# Side-chain changes in a minibinder against a DUF302 protein

The target is a DUF302 domain-containing protein from Methylobacterium, and the sequence used here may be a single domain of it.

Target sequence: MTETLDRLQTQVTEGGFTVVARVPHAKAAKGVGVDLRPTEVLIFGNPKGGTPLMACDQRIGLDLPLRALAWEDAAGKVWLAMPDPETFRSRYDLGTACDGPIQAMRAGIVRLMDKATEP

The binder is a minibinder of 81 residues.

Starting design: HAEILGREATDERVRFDVRDLAGREHVLVLEKVPGERVLGLRLDGVPPFKIIPADGRPTTREENVALARVFAENVDALLAQ

The two are predicted to dock like this:
Amino acid sequence: MTETLDRLQTQVTEGGFTVVARVPHAKAAKGVGVDLRPTEVLIFGNPKGGTPLMACDQRIGLDLPLRALAWEDAAGKVWLAMPDPETFRSRYDLGTACDGPIQAMRAGIVRLMDKATEP
Amino acid sequence: HAEILGREATDERVRFDVRDLAGREHVLVLEKVPGERVLGLRLDGVPPFKIIPADGRPTTREENVALARVFAENVDALLAQ
Repeated sequence: MTETLDRLQTQVTEGGFTVVARVPHAKAAKGVGVDLRPTEVLIFGNPKGGTPLMACDQRIGLDLPLRALAWEDAAGKVWLAMPDPETFRSRYDLGTACDGPIQAMRAGIVRLMDKATEP
Repeated sequence: HAEILGREATDERVRFDVRDLAGREHVLVLEKVPGERVLGLRLDGVPPFKIIPADGRPTTREENVALARVFAENVDALLAQ
């Protein structure tokens, strides 16, 4: 699991993003006496991607910076997930005015996820 | 947990019809997106997440059903997002 976010962090850094934090949920859970299967979040972003969205609706700042979740399921399979920026259109009732910035961030997310999970 | 009302699955798409704890009906879809290895998850047409297996291998129908079922059974937690 950790290897997945290490690979994503490399792509994020090479892509000009700033890593804000790693949130090691499984390690933290051990500190409170719970054995949680491997679970970790990577938090990252940059103003170039986030500013056009917040210019459209400042409340999108509640959903930024970006975060990626990696986890190991009960079958031992590892997954990577990220929020889909297309959700912002319906959550904030944006109509089509912000489609450009939304699609740009979506395309960037897909590319990062693909690169982090190459065979 | 939410009540599963129905399920449909192909190699490209899994659909669950569910009833939440408040008695409201929802449609949850996990699907392959043309041209992408990343799967799209949608709740009532709204896509909360993009998901991909970390090993980069194509998922099986059975894996997609299992993943989608977790979200379907916990739709109330997903709605609270």

The site centres on a target strand running from K77 to P83, along with D84, E86 and T87 just beyond it and a helix carrying R106, V110, M113, D114 and T117. In the starting design, the binder strand from V46 to P53 pairs with the target strand through backbone hydrogen bonds. A binder loop containing E36, R37 and V38 meets the target helix, while the binder's own helix brings E63 and L67 up to the target's K77 and W79.

Every structure and outcome described here comes from a model's predictions, and none has been tested experimentally. Each variant is made from the best design so far and compared with it, beginning with the starting design.

## G56S

G56S makes predicted binding weaker. The binder's G56 lies in the loop after the pairing strand and forms a backbone hydrogen bond with the target's T117. Serine loses that bond and rests against the target's P119 instead. Glycine can adopt backbone angles that are costly for other residues, so the loop may need that freedom to reach T117. The substitution is dropped.

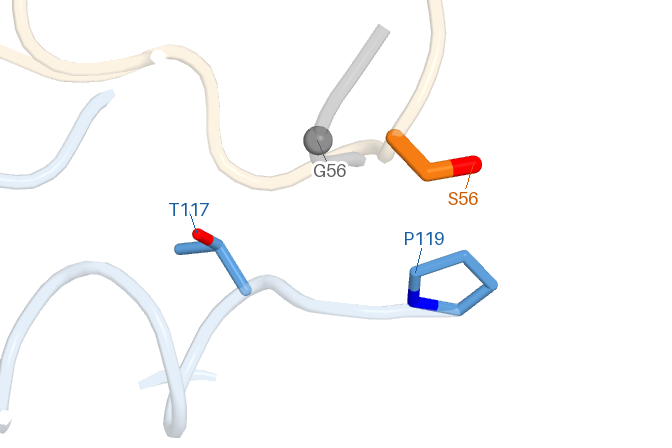
G56S beside target T117 and P119, with the old side chain in gray, the new one in orange and target residues in blue. Here and below, any dashes link polar atoms that lie close in one sampled model; only those that persist from model to model count as bonds in the text.

## I52Y/P53Y

With I52Y/P53Y, predicted binding is much weaker. Both positions are on the binder's pairing strand. I52 nestles among the target's L80, M113 and T117; tyrosine keeps the backbone bond to L80 but gives up the packing against it and reaches toward D114. Y53 touches the target's W79, as proline did, and adds K77.

The binder's R37 also loses its salt bridge to target D114, and its V38 and K50 lose contact with M113. The bulkier rings may crowd the interface, although the effects of the two cannot be separated. Neither is kept.

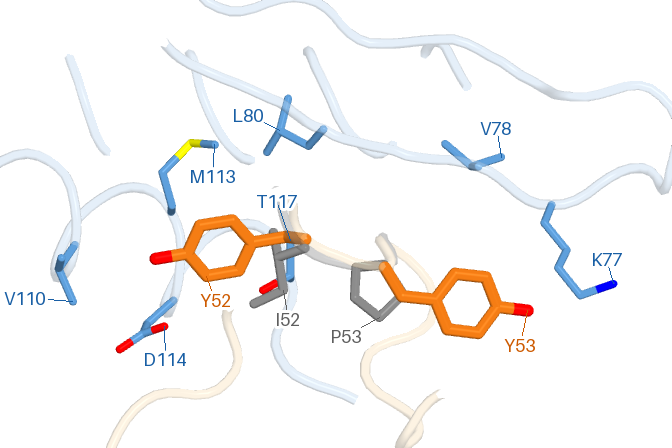
I52Y/P53Y with target K77, V78, L80, V110, M113, D114 and T117.

## I51H

Predicted binding falls sharply with I51H. The binder's I51 points from the pairing strand onto the target's W79. Histidine leaves W79 for W71 and A81, and the salt bridge between binder D55 and target K77 disappears. A branched hydrocarbon probably covers the tryptophan ring better than a polar imidazole does. I51 stays.

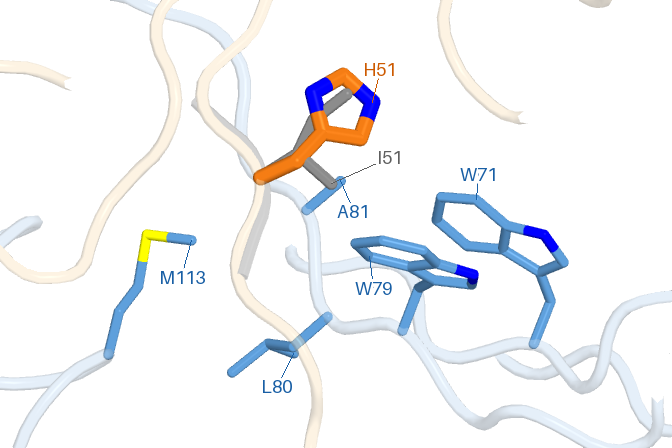
I51H with target W71, W79, L80, A81 and M113.

## L67Y

L67Y also gives much weaker predicted binding. L67, on the binder's helix, lies against the target's W79. Tyrosine still touches W79 and adds both packing and a hydrogen bond with K77. However, the binder's T59 comes away from W79 and its E63 stops packing against K77. The larger ring seems to win its contacts by displacing its neighbours, and it is not carried forward.

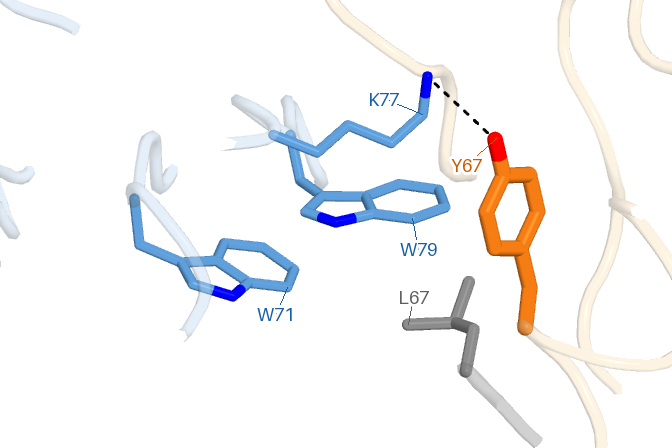
L67Y with target W71, K77 and W79.

## E36K/K50L

E36K/K50L leaves predicted binding about the same. Reversing the charge at binder loop position 36 removes a salt bridge to the target's R106, though contact with V110 survives. On the binder strand, K50 forms a salt bridge with target D84 but also sits near the like charge of R106. Leucine removes both the attraction and the repulsion, retaining the backbone bond to M82 and packing against D84, R106 and M113.

Gains and losses may cancel here, or these charges may matter little. The starting design remains the best design so far.

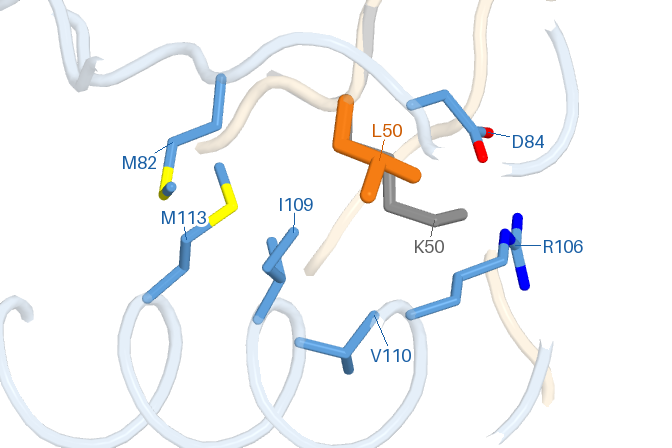
The K50L substitution of this variant, with target M82, D84, R106, I109, V110 and M113.

## L67Q

L67Q weakens predicted binding. Glutamine on the binder helix touches the target's W79 just as leucine does, and no other contact changes, so the contact pattern does not explain the result. A plausible reason is that a polar amide gains less from being buried against an aromatic ring and pays more to shed its water. Leucine is retained.

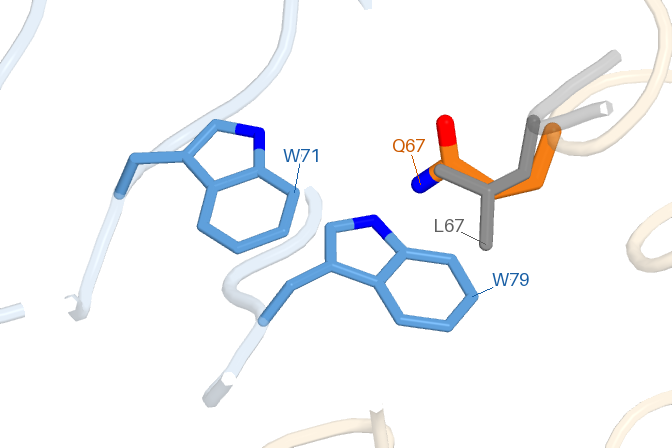
L67Q with target W71 and W79.

## I51V/A54P

For I51V/A54P, predicted binding is far weaker. Valine at binder position 51 is shorter than isoleucine but still reaches the target's W79. A54, just past the end of the binder strand, touches target T4 and V78 and makes a backbone hydrogen bond with V78. Proline loses all of these and contacts W79 instead.

Proline has no backbone NH to donate, so it could well disrupt the end of the strand pairing, but a cost from the smaller valine cannot be excluded. Both substitutions are set aside.

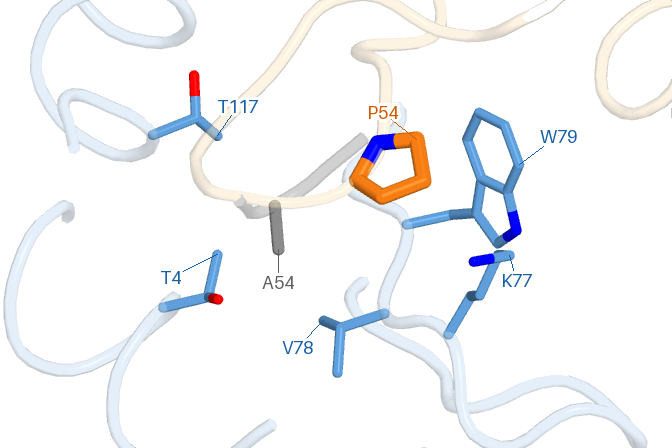
The A54P substitution of this variant, with target T4, K77, V78, W79 and T117.

## E36F

Predicted binding is weaker with E36F. The binder loop trades its salt bridge to the target's R106 for a ring spread across V110, R111 and D114. Along the binder strand, P47 and K50 stop packing against target D84, and P47 loses its backbone hydrogen bond to T87.

E36K/K50L loses the same salt bridge without a net penalty, so the trouble may lie more in how the bulky ring shifts the binder than in the missing charge. E36 stays.

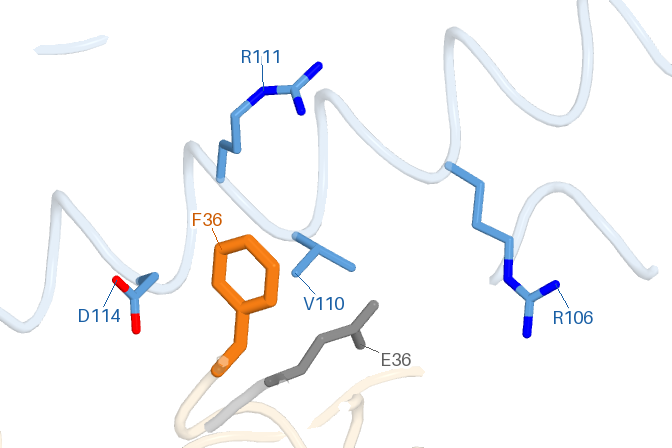
E36F with target R106, V110, R111 and D114.

## F49V/D55E

The pair F49V/D55E leads to weaker predicted binding. F49, on the binder strand, only grazes the target's M82, P83 and D84, and valine makes similarly faint contact with A81, M82 and D84. In the binder loop, glutamate keeps the charge of D55 but loses its salt bridge to target K77, merely brushing K77 and T117. The extra methylene may misplace the carboxylate, though either substitution could account for the outcome. Neither is adopted.

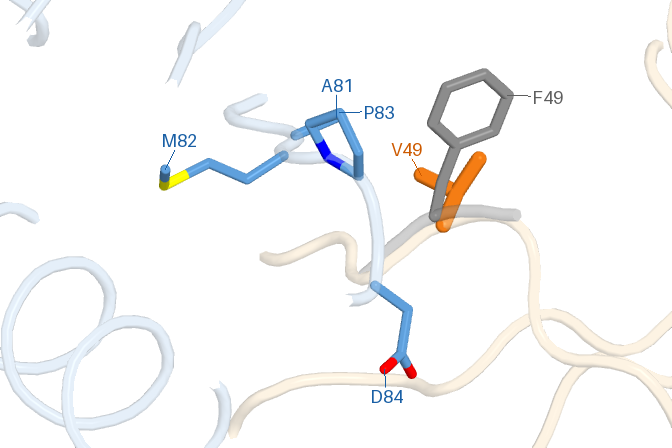
The F49V substitution of this variant, with target A81, M82, P83 and D84.

## K50L

On its own, K50L leaves predicted binding essentially unchanged. Leucine again keeps the binder's backbone bond to target M82 and lies against D84, R106 and M113, with neither the D84 salt bridge nor the repulsion from R106. The binder's E36 also loses its salt bridge to R106 and ends up near the like charge of target D114.

Position 50 appears not to need a charge, perhaps because it sits between target residues of opposite sign. With no gain, the starting design stands.

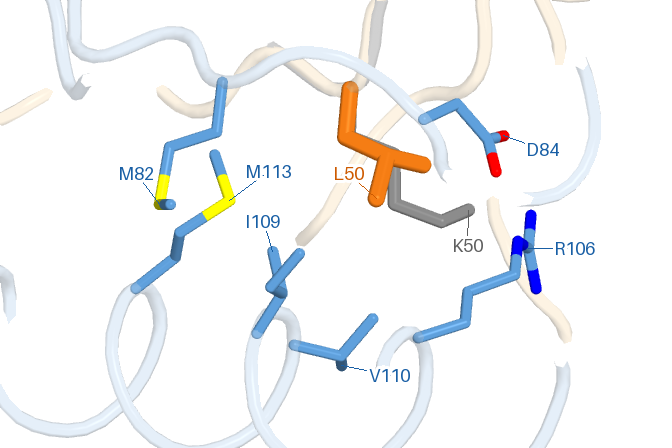
K50L with target M82, D84, R106, I109, V110 and M113.

## E36D/D55H

E36D/D55H makes predicted binding much weaker. The model cannot place this binder reliably, so there are no new contacts to interpret. Both binder loop positions originally form salt bridges, E36 with the target's R106 and D55 with its K77. Aspartate shortens the reach of the first and histidine removes the negative charge of the second, which might loosen both sides of the interface at once. The variant is discarded.

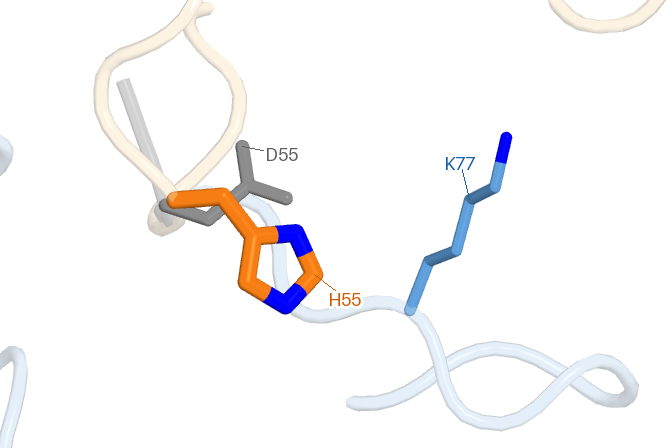
The D55H substitution of this variant, with target K77.

## F49M

F49M makes predicted binding stronger. Like phenylalanine, methionine at this binder strand position only skims the target's M82, P83 and D84, and it adds a light touch on A81. Such marginal contacts do not explain the gain. The flexible, unbranched side chain may fit more easily beside the paired strands, or help the binder's own packing. The F49M variant becomes the best design so far.

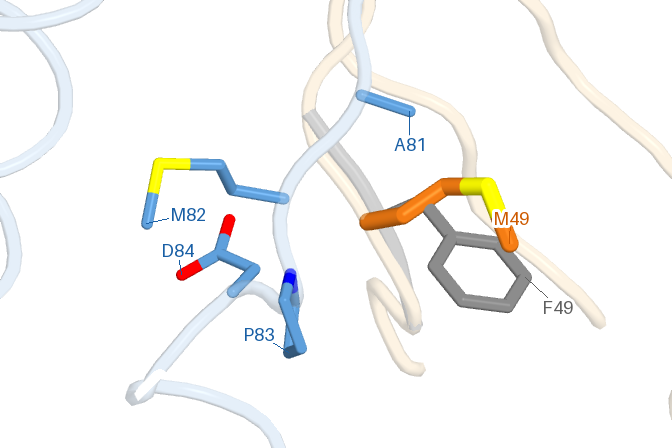
F49M with target A81, M82, P83 and D84.

## M49L

Predicted binding weakens with M49L. Leucine stays in light contact with the target's M82, P83 and D84 but no longer reaches A81, and the neighbouring binder residue K50 loses contact with target V110. Since leucine and methionine are both nonpolar and similar in size, shape probably matters more here than hydrophobicity alone. M49 is kept.

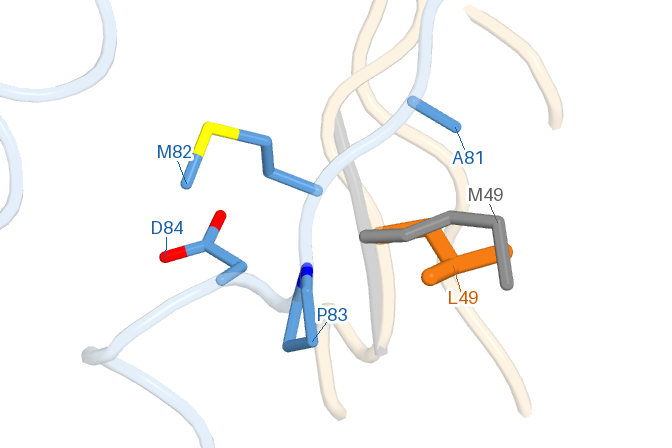
M49L with target A81, M82, P83 and D84.

## M49N/A54Q

M49N/A54Q produces far weaker predicted binding. Asparagine at binder position 49 is short and polar, and retains only faint contact with the target's P83 and D84. Glutamine at binder position 54 loses alanine's packing against target T4 and V78 and its backbone bond to V78, leaving just a glancing contact with T117.

As with A54P, replacing alanine coincides with losing that backbone bond, which suggests there is little room at this spot. Both variants carry a second substitution, however, so position 54 is not isolated. The F49M design stays in place.

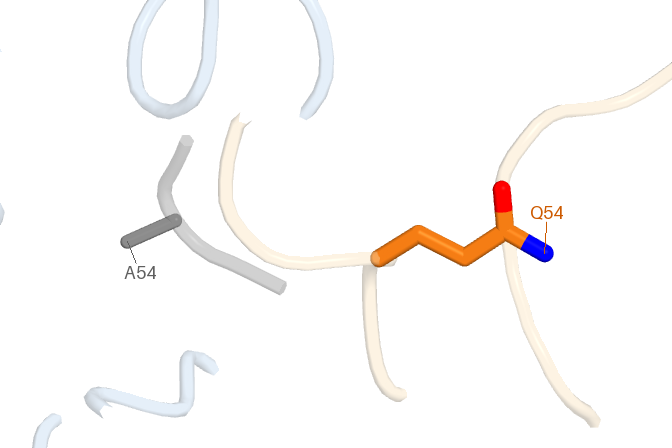
The A54Q substitution, with the old binder laid onto the new pose and no target residue close enough to be drawn.

## L67E

With L67E, predicted binding drops steeply. Glutamate on the binder helix still touches the target's W79, but it brings a negative charge close to target D73. That repulsion, added to the cost of burying a charge, could explain why it fares worse than glutamine does. Taken together, the tyrosine, glutamine and glutamate variants suggest that this position needs a nonpolar side chain of moderate size. L67 remains.

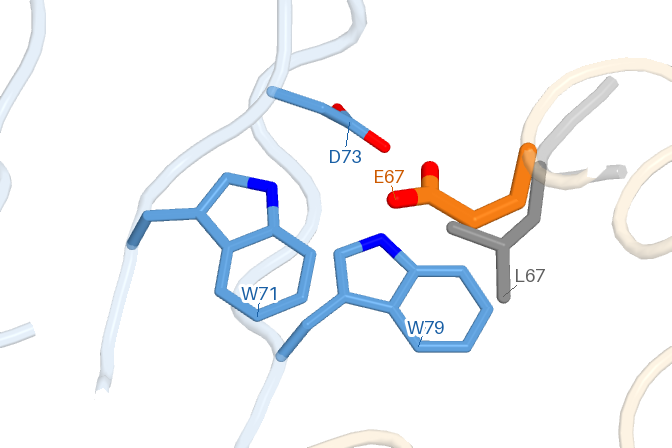
L67E with target W71, D73 and W79.

## R37H/I52W

Predicted binding is weaker for R37H/I52W. R37, in the binder loop, forms a salt bridge with the target's D114 and hydrogen bonds to the D114 backbone and T117. The shorter histidine makes no lasting contact with the target. On the strand, W52 preserves isoleucine's contacts with L80, M113 and T117 and adds a hydrogen bond to D114.

The binder's E36 and V38 also lose their hold on the target helix. The loop may come away because arginine is gone, because tryptophan crowds it, or both. Neither substitution is kept.

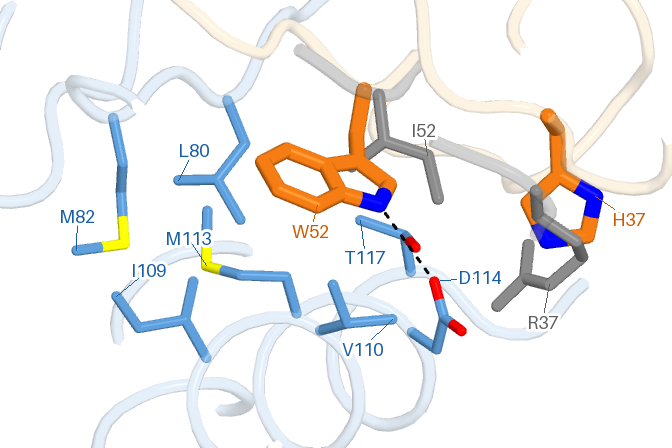
R37H/I52W with target L80, M82, I109, V110, M113, D114 and T117.

## P48L

P48L strengthens predicted binding. Leucine, near the start of the binder's pairing strand, keeps proline's backbone hydrogen bond with the target's D84 and adds a backbone hydrogen bond to T87. No new side-chain packing appears, so the benefit may come from the main chain: replacing proline frees an NH and relaxes the local geometry. The best design so far now carries P48L/F49M.

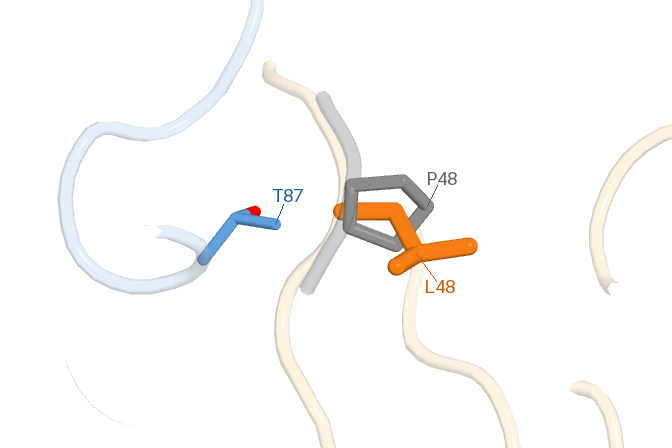
P48L with target T87.

## V38Q/K50L

V38Q/K50L gives stronger predicted binding. V38, in the binder loop, touches only the target's M113. The longer glutamine keeps that contact, extends over V110 and forms a hydrogen bond with D114, while the binder's R37 gains a hydrogen bond to the backbone of target T117. L50 once more exchanges lysine's mixed charge interactions for a neutral side chain against D84, R106 and M113.

K50L alone makes no difference in the starting design, which points toward Q38. But V38Q is never tried alone and the surrounding strand has since changed, so the gain belongs to the pair. Both are carried forward.

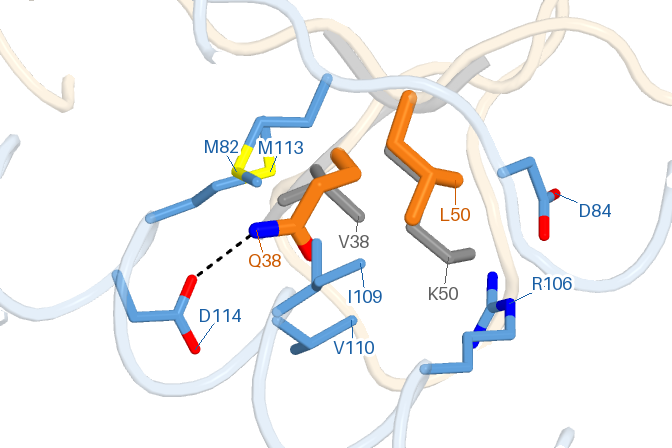
V38Q/K50L with target M82, D84, R106, I109, V110, M113 and D114.

## The resulting design

The best design overall carries V38Q/P48L/F49M/K50L. Its predicted binding is much stronger than that of the starting design, and the model is confident in the interface. The bond from binder L48 to target T87 does not appear in this structure, though P47 still makes one.

Final sequence: HAEILGREATDERVRFDVRDLAGREHVLVLEKVPGERQLGLRLDGVPLMLIIPADGRPTTREENVALARVFAENVDALLAQ

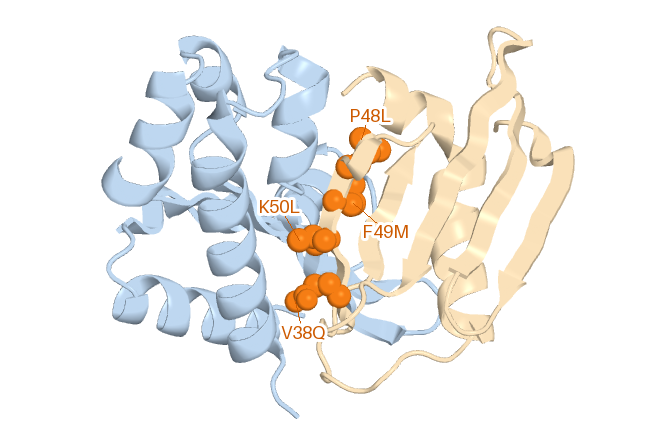
The whole final complex, with the target in pale blue, the binder in pale orange and the side chains that differ from the start as orange spheres.

## What this target wants from a binder

The predictions favor a binder that pairs along the target's exposed strand, with backbone hydrogen bonds from binder positions 48, 50, 52 and 54 to D84, M82, L80 and V78. Leucine is preferred to proline at 48, and methionine to phenylalanine or leucine at 49. Glycine at 56 continues the backbone contact to target T117, and alanine is the safest choice at 54.

Around the target's W79, they favor moderately sized nonpolar side chains, specifically I51 and L67 on the binder, with the acidic D55 and E63 paired to target K77. Against the target helix, the favored arrangement has binder I52 and L50 on M113, R37 and Q38 bonding to D114, and E36 facing R106. Position 50 tolerates either lysine or leucine.

The predictions disfavor polar side chains against W79, especially an acid near target D73, as well as large rings at binder positions 36 and 67. Variants with aromatics at 52, or with replacements for R37, A54 or D55, also have weaker predicted binding, although each of those changes is tested only alongside another.